The target is a single-stranded DNA-binding protein from the Terrabacteria group.

Target sequence: MMNEVVLVGRLTKDPEVVTTENNKKRALITLAVPRKFKNVDGIYETDFIRIVLWNVIALNTKEYCKSGDLLGVKGRIQINSYKDSEENTHYSTDIIAEKITFLTSKKANDVQETIEEEE

Starting antibody Fv, with each chain numbered sequentially: VH: QVQLQESGPGLVKPSETLSLTCSISGVSVNDALWSWIRQSPGKGLEWIGYIFDEVVTEYNPSLKSRLTISVDTSKNQFSLKITSVTAADTAVYYCASGRIVKGKLEDYWGQGTPVTVSS VL: EIVLTQSPATLSVSPGGRASLSCRASQSVSSYLSWYQQKPGQAPRLVIYGASSLATDISPRFSGSRSGTDFNLTISRMQSGDFAVYFCQQDLLLPWTFGQGTKLEIK

Here is the predicted structure of the unmutated complex.
Amino acid sequence: MMNEVVLVGRLTKDPEVVTTENNKKRALITLAVPRKFKNVDGIYETDFIRIVLWNVIALNTKEYCKSGDLLGVKGRIQINSYKDSEENTHYSTDIIAEKITFLTSKKANDVQETIEEEE
Amino acid sequence: QVQLQESGPGLVKPSETLSLTCSISGVSVNDALWSWIRQSPGKGLEWIGYIFDEVVTEYNPSLKSRLTISVDTSKNQFSLKITSVTAADTAVYYCASGRIVKGKLEDYWGQGTPVTVSS
Amino acid sequence: EIVLTQSPATLSVSPGGRASLSCRASQSVSSYLSWYQQKPGQAPRLVIYGASSLATDISPRFSGSRSGTDFNLTISRMQSGDFAVYFCQQDLLLPWTFGQGTKLEIK
């Protein structure tokens, strides 16, 4: 059986790492991934894909990546469920990163130059 | 130690298919983003496309309809095919990649293989 | 696509001197601009990435800078191995593109 996701896209913001109650490190990142096809208006839309990073993957991504950097992500889809107070089941879909390849890097120097761009 | 080497026929007839292979050692073909780049007197350096993890490809729009980049994991190789070639496809072809090693970007290039399209 | 225009086309510098090469992007590429060195018969070699970061095993005599869409490569205390063709490349937007090159030759 296979459950695999492979993405190449650009970080939308600097990674932030939090420590959970169980002393695990977690980061939530979002990759901008342009679609390879045009919509009805002739425009290439972009998917903003949320990815969950755990532990050493979260820490390394924070250390090596800044907003705008190009990343390769290999991961898996994880489905979580919960019941609300009315016993209705709700599902969420997460992409859990298993490996990140750092394809470009702008590190700490990008803060000054990124401000110039967002003008 | 990462090494790349291009191989393939140096002479291709017009309208036929140019087919090149890049052999990789020192790293898995699935652990980096691999590019084809060509260089000619008329167009200089031109990025052809890349592949990441066998499945994520991006192609230069100028070549997209004639272009295939693929991976052979069992041989640790990736390949380039360009169909319907013309004299404009005469160039030196390079495979290339890069990795972050100890916080710095380290690039890898093959030696280049000349391809001539001639009757 | 993003056009990178390099100047001058050829630059003559005496050994031990200082070279300054220019690359102008047709639109913003942020800091996603690299500089490559290419000697005759060889593949390009990365010298600067991210506008100003030194690549692995590159002498700090090489430095890069950015002002808006203008980028510069500076080589101080020129050595015989520094005389080559230099290309800038942007990797912000596909297709990734290269400048046309600046030939750096002995005066």

All structures here are computed, and each change in binding is a model's prediction for that mutant's interface, not a measurement.

The first mutant carries heavy I100Y in CDR-H3, where the isoleucine rests against the target's Y64 and F102. The result is a predicted loss, and the model cannot place the mutant with confidence. A tyrosine ring may be too large for the space beside these two aromatic residues.

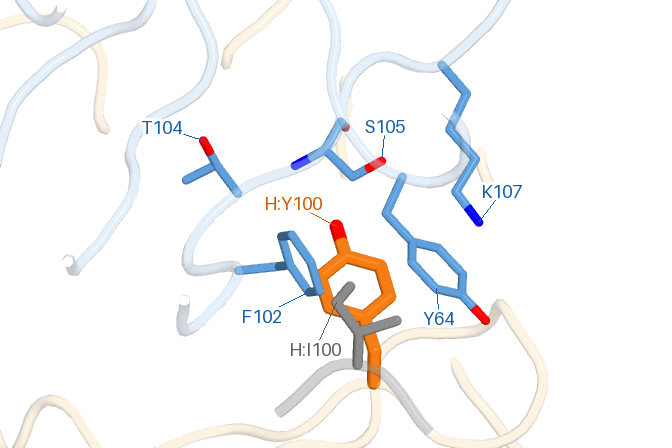
Heavy I100Y is overlaid on the parent's pose near target Y64 and F102, with the old side chain gray, the new one orange and target residues blue. In every panel, a dashed line is a polar contact in that particular model; the text goes by what most predictions agree on, which may be fewer bonds.

Light Y32S changes a well-connected residue of CDR-L1. The tyrosine lies against target G68, D69, T104 and K106, and it hydrogen-bonds to D69 and to the backbone of G68 and D69. Predicted affinity is much lower, with no reliable pose. Serine keeps a hydroxyl, but it is probably too short to reach the same partners or cover the same surface.

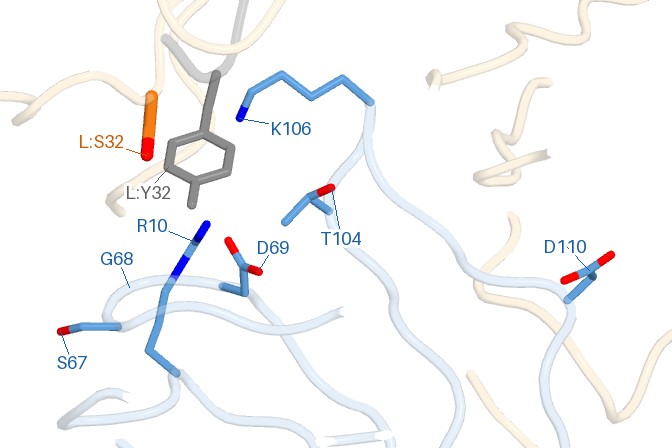
Light Y32S is shown with target G68, D69, T104 and K106.

The next mutant combines heavy F52P, heavy T57S and light D91E. Heavy F52, in CDR-H2, covers the target's strand residues V6, V8, G72, K74 and T101. Heavy T57 and light D91 make backbone hydrogen bonds to target K36 and R10, respectively. This is a far poorer predicted binder, and its placement is uncertain. Proline is the natural suspect, since it removes a broad nonpolar face and constrains the backbone, but the three swaps cannot be separated.

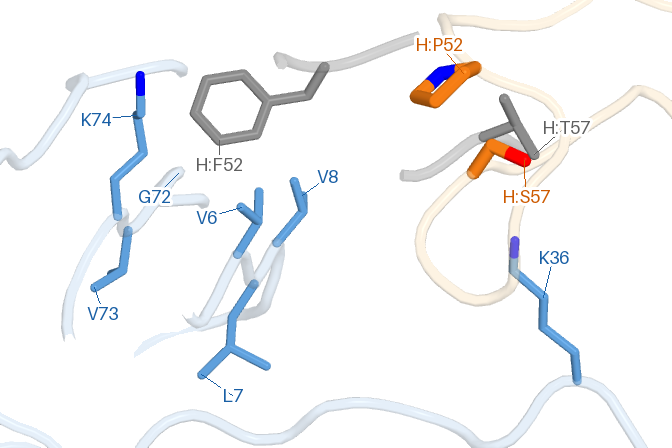
Heavy F52P and T57S are overlaid on the parent's pose near target V6, V8, K36 and K74.

Heavy I100Y returns, now with heavy T57W and light W96L. The old residues provide the contact with target Y64 and F102, the backbone bond to target K36 and, in CDR-L3, a contact with target L70. The combination is predicted to be harmful and yields no trustworthy pose. Because I100Y is unfavorable alone, we learn little about its two companions.

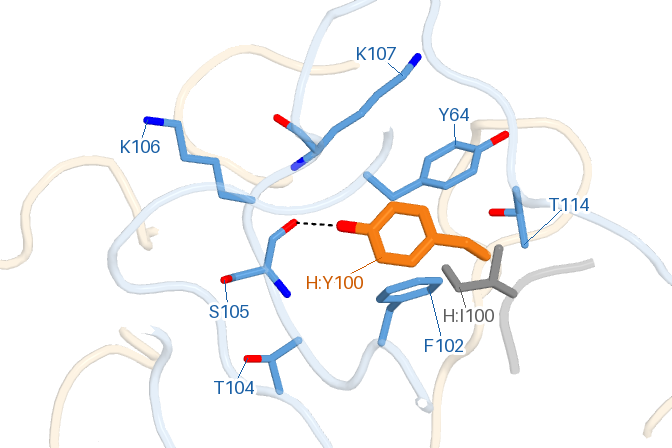
Heavy I100Y is shown with target Y64, F102 and T104.

Heavy N30Y, heavy L33R and light S31D alter the first CDR of both chains. Heavy N30 only grazes target K74 and K99, heavy L33 sits against target L103, and light S31 hydrogen-bonds to target E113. Predicted affinity falls, and the model settles on no clear arrangement. A charge in a leucine-to-leucine contact could be costly, as could an aspartate facing a glutamate, though neither is tested alone.

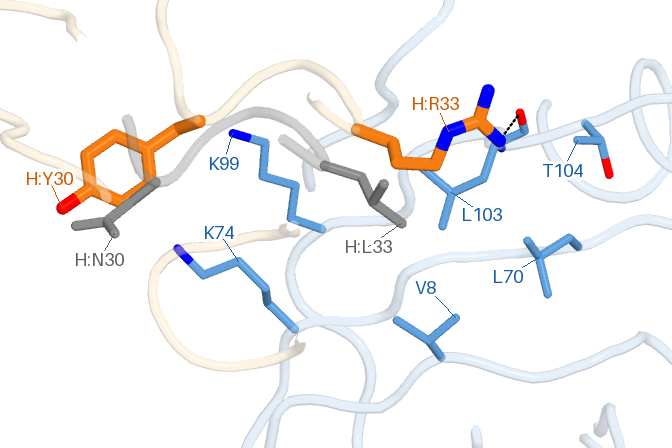
Heavy L33R and N30Y are shown with target K74, K99 and L103.

Now take light Y32R, D91F and L92Q together. Light Y32 holds the target's G68 and D69, while light D91 and L92 in CDR-L3 bond through their backbones to target R10, which the leucine also leans on. Predicted binding is essentially unchanged, so the parent sequence stays.

The new arginine forms a salt bridge with target D69 and keeps the bond to the G68 backbone, but it brings positive charge near R10. Light F91 meets target T104, and light Q92 gives up the leucine's packing. Gains and losses may cancel. Both backbone bonds to R10 survive, showing how such bonds can outlast a change of side chain.

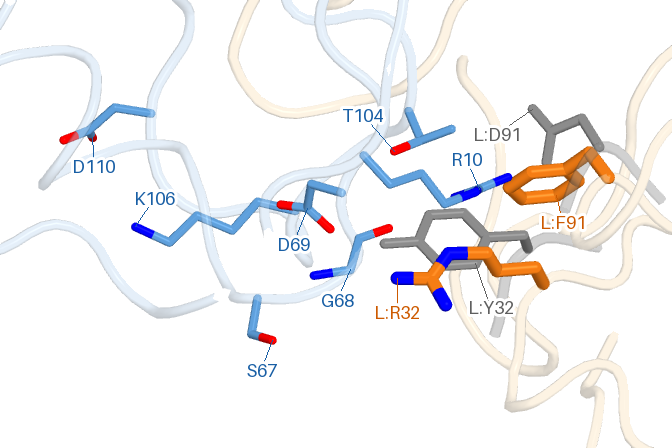
Light Y32R and D91F are shown with target R10, G68, D69 and T104.

Heavy D53G, heavy I100P and light S30G come next. Heavy D53 touches target V6 and forms a salt bridge with K74, despite the nearby negative charge of E4. Heavy I100 contacts target Y64 and F102, and light S30 brushes target K106. Together the swaps give a predicted loss, without a dependable pose. The missing salt bridge may contribute, and two glycines and a proline could also disturb the shapes of the loops.

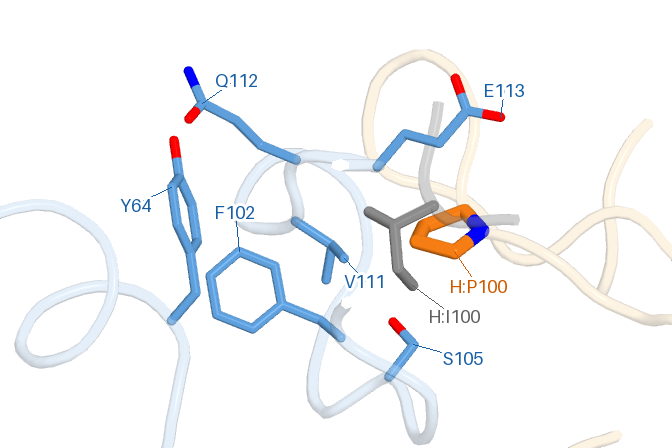
Heavy I100P is shown with target Y64, F102 and S105.

A more chemically conservative mutant joins heavy Y50F and I100V with light S28L. Heavy Y50 has only a marginal contact with target V8, heavy I100 lies by Y64 and F102, and light S28 has no consistent partner. The set is predicted to be harmless, but it offers no gain and is not kept.

Heavy F50 and light L28 remain peripheral. The pose shifts, heavy V100 now meets target T104 and S105, and light Y32 loses its packing against D69. The interface seems able to accommodate a smaller branched residue at heavy 100.

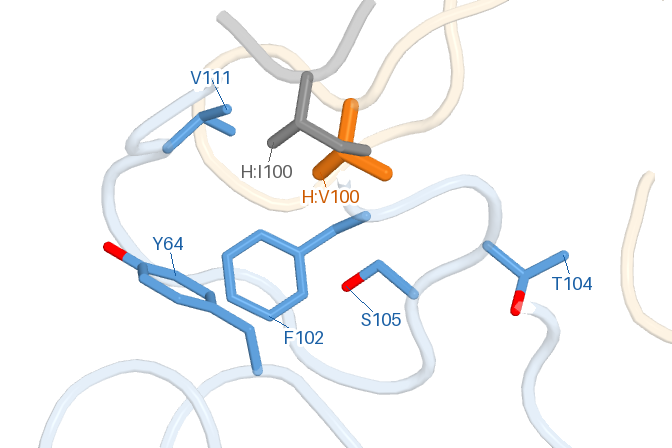
Heavy I100V is shown with target Y64, F102, T104 and S105.

Light Y32T revisits the tyrosine that bonds to target G68 and D69 and touches T104 and K106. The mutant is a poorer predicted binder, with an unresolved pose. Like serine, threonine offers a hydroxyl on a short stalk. Tyrosine and arginine both reach G68 and D69 in modelled complexes, which suggests that length matters here.

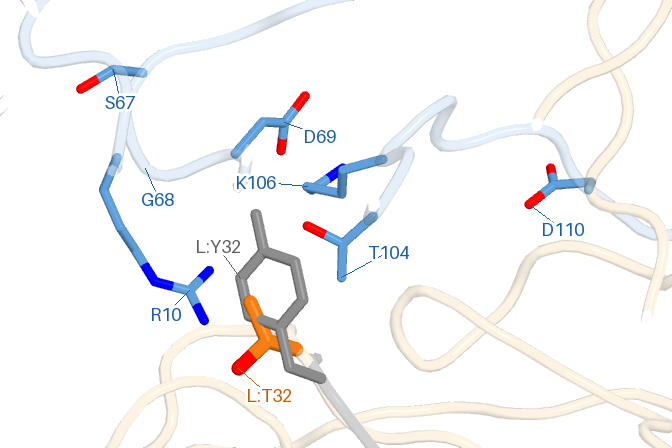
Light Y32T is shown with target G68, D69, T104 and K106.

Light D91A trims a residue whose backbone hydrogen-bonds to target R10. Predicted affinity is higher, and this mutant becomes the parent sequence. Alanine makes the same backbone bond, so the contacts do not explain the gain. One possibility is that the aspartate pays to shed water at the interface without earning a salt bridge in return.

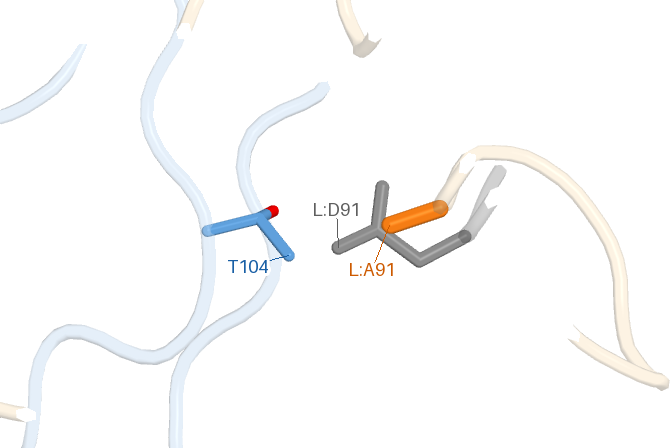
Light D91A is shown with target T104.

On this new parent, heavy D31Q removes the CDR-H1 charge that forms a salt bridge with target K99. Predicted affinity hardly moves, and the swap is not retained. The glutamine only skims target K99 and T101, and heavy F52 loses its contact with K74. The salt bridge appears dispensable, perhaps because water competes well for both charges.

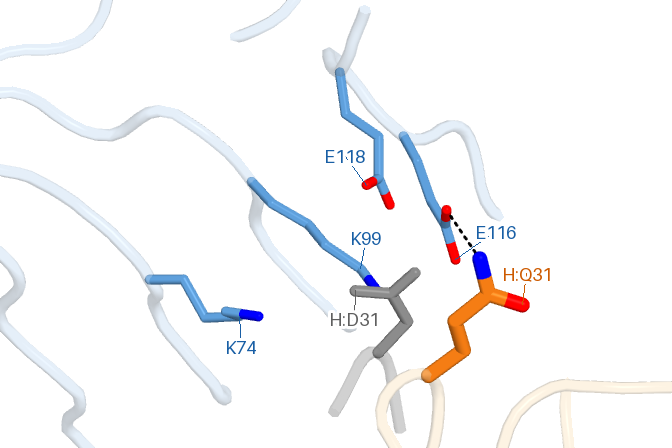
Heavy D31Q is shown with target K74 and K99.

Light G50H adds a side chain in CDR-L2, where the glycine lightly touches target S105 and K106. A large predicted loss follows, and the complex cannot be modelled with confidence. Histidine may crowd this target loop, or the antibody backbone may need glycine's flexibility. A residue with little contact is not necessarily free to change.

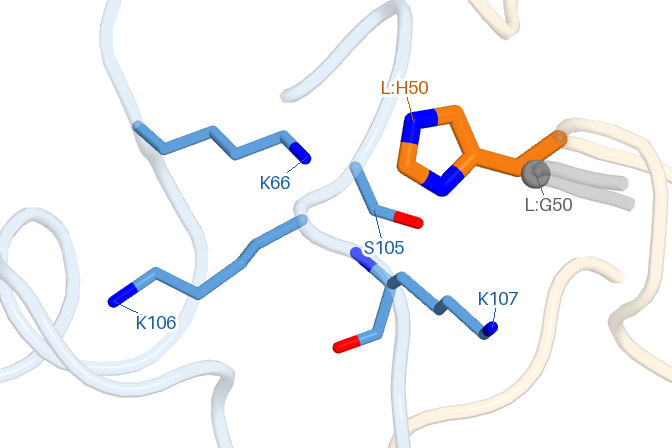
Light G50H is shown with target S105, K106 and K107.

Heavy F52I, D53E and V56R all fall in CDR-H2. Heavy F52 spreads over the target's strands around V6 and V8, heavy D53 pairs with target K74, and heavy V56 also rests on V6 and V8. The trio is predicted to be very harmful, leaving no credible pose. Losing the ring and placing a charge against two valines could both spoil a nonpolar patch, although no single swap can be blamed.

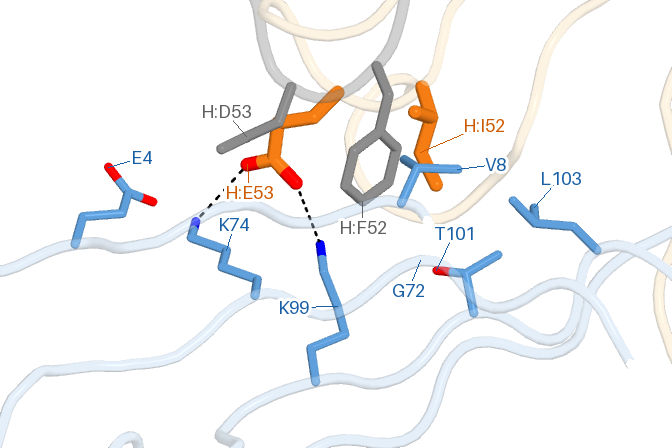
Heavy F52I and D53E are shown with target E4, V8, G72 and K74.

Another mutant brings together heavy R99Q, heavy I100V and light S30D. In the current parent, heavy R99 has no lasting target contact, heavy I100 touches target Y64, and light S30 sits at the edge of target K106. The outcome is a predicted gain, and all three swaps enter the parent sequence.

Light D30 forms a salt bridge with target K106, and light S53 gains a contact with target A108. Neither heavy Q99 nor V100 engages the target consistently. The new charge pair is an appealing explanation, and removing an arginine may also help near a lysine-rich loop, but the credit belongs to the set.

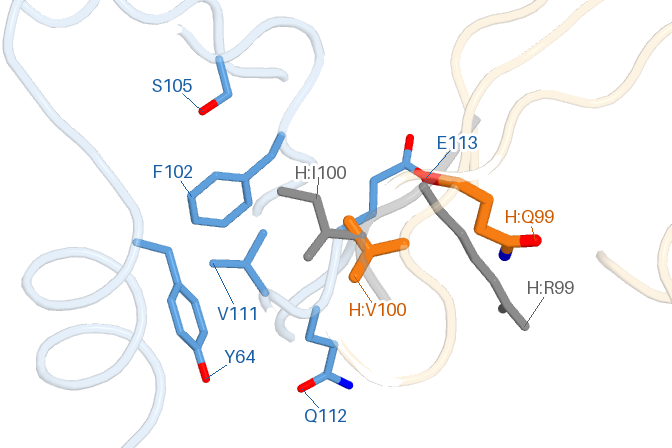
Heavy I100V and R99Q are shown with target Y64, F102 and S105.

Light L92F enlarges a residue that, in this parent, contributes a backbone bond to target R10. The swap is predicted to be harmless but no help, so leucine stays. The bond persists, the ring finds no partner, and light D30 nestles against target K106. As with glutamine earlier, the backbone seems to do the main work at this position.

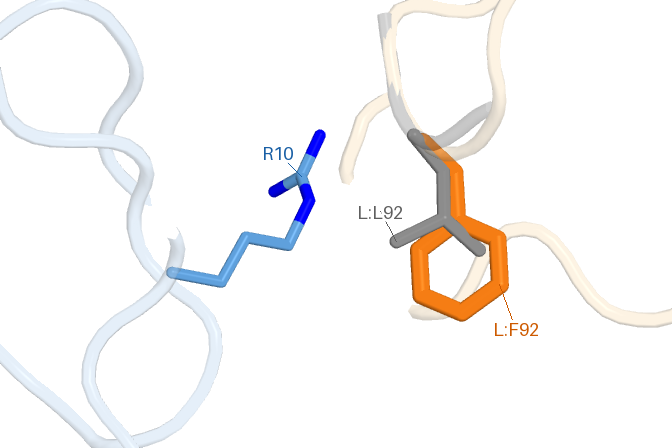
Light L92F is shown with target R10.

Light S31Y, Y32R and L92I are then made together. Light S31 now lies against target K106, light Y32 retains its network around G68 and D69, and light L92 bonds to R10. Predicted affinity drops sharply, and no convincing pose emerges. Y32R was tolerated with different companions in an earlier parent, so its effect may depend on context, or the bulky tyrosine at light 31 may crowd K106.

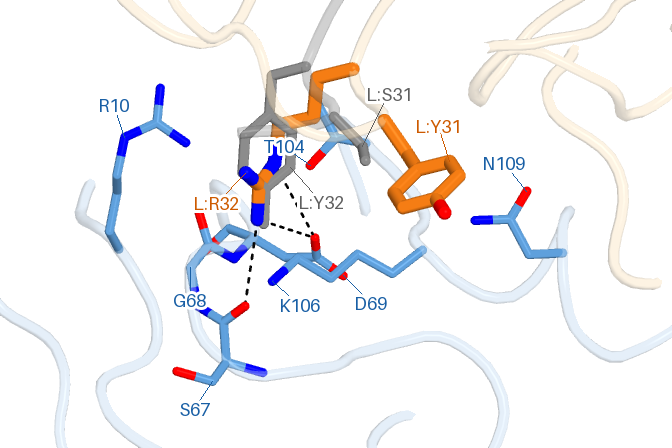
Light Y32R and S31Y are shown with target R10, G68, D69 and K106.

Heavy W34Q replaces a CDR-H1 tryptophan that has no regular contact with the target. The mutant is a better predicted binder, and the swap is carried forward. Glutamine makes no steady contact either, but heavy V100 gains contacts with target T104 and S105. The effect is probably indirect, perhaps through altered packing beneath the loops. Since a tryptophan here may support the antibody's fold, stability would be worth checking.

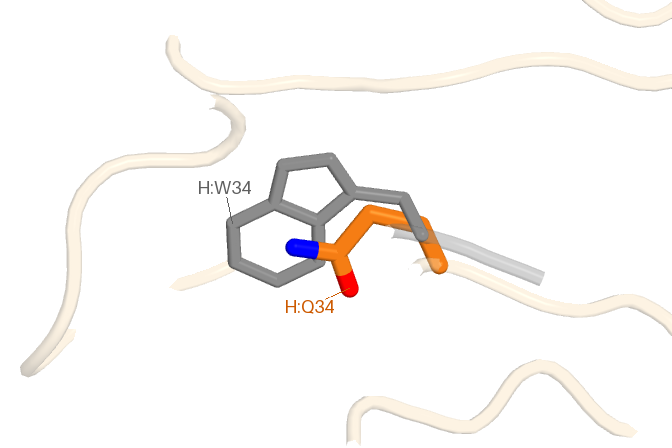
Heavy W34Q is shown, with no target residue close enough to draw.

This mutant is the best design overall, carrying heavy W34Q, R99Q and I100V with light S30D and D91A. Its predicted binding is far better than that of the starting antibody, though the modelled interface is only moderately confident.

Final sequence: VH: QVQLQESGPGLVKPSETLSLTCSISGVSVNDALQSWIRQSPGKGLEWIGYIFDEVVTEYNPSLKSRLTISVDTSKNQFSLKITSVTAADTAVYYCASGQVVKGKLEDYWGQGTPVTVSS VL: EIVLTQSPATLSVSPGGRASLSCRASQSVDSYLSWYQQKPGQAPRLVIYGASSLATDISPRFSGSRSGTDFNLTISRMQSGDFAVYFCQQALLLPWTFGQGTKLEIK

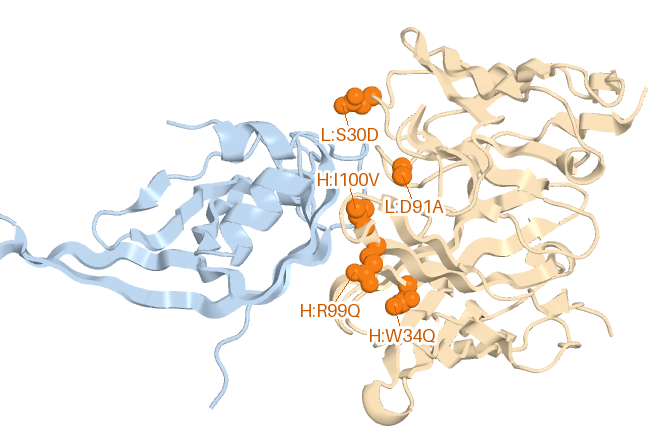
The final complex is shown with the target pale blue, the binder pale orange and the changed side chains as orange spheres.

For this target, the predictions favor nonpolar cover over the strands around V6 and V8, supplied by an aromatic ring at heavy 52 and valines at heavy 55 and 56. Heavy L33 and light W96 extend that cover to target L103 and L70. At light 32 they favor a long, hydrogen-bonding side chain that reaches target G68 and D69, with tyrosine the best supported. A compact branched residue suits heavy 100, where valine ends up against target F102, T104 and S105 and shares a backbone hydrogen bond with F102.

Target R10 is held by the backbone of light 91 and 92, with alanine preferred to aspartate at 91 and some freedom at 92. Aspartates at light 30 and heavy 53 complement target K106 and K74, although neither is tested alone, while the one at heavy 31 appears optional. The single swaps argue against short polar residues at light 32, tyrosine at heavy 100 and histidine in place of the glycine at light 50. The combined swaps caution, less firmly, against losing the ring at heavy 52 or putting charge on the nonpolar contacts.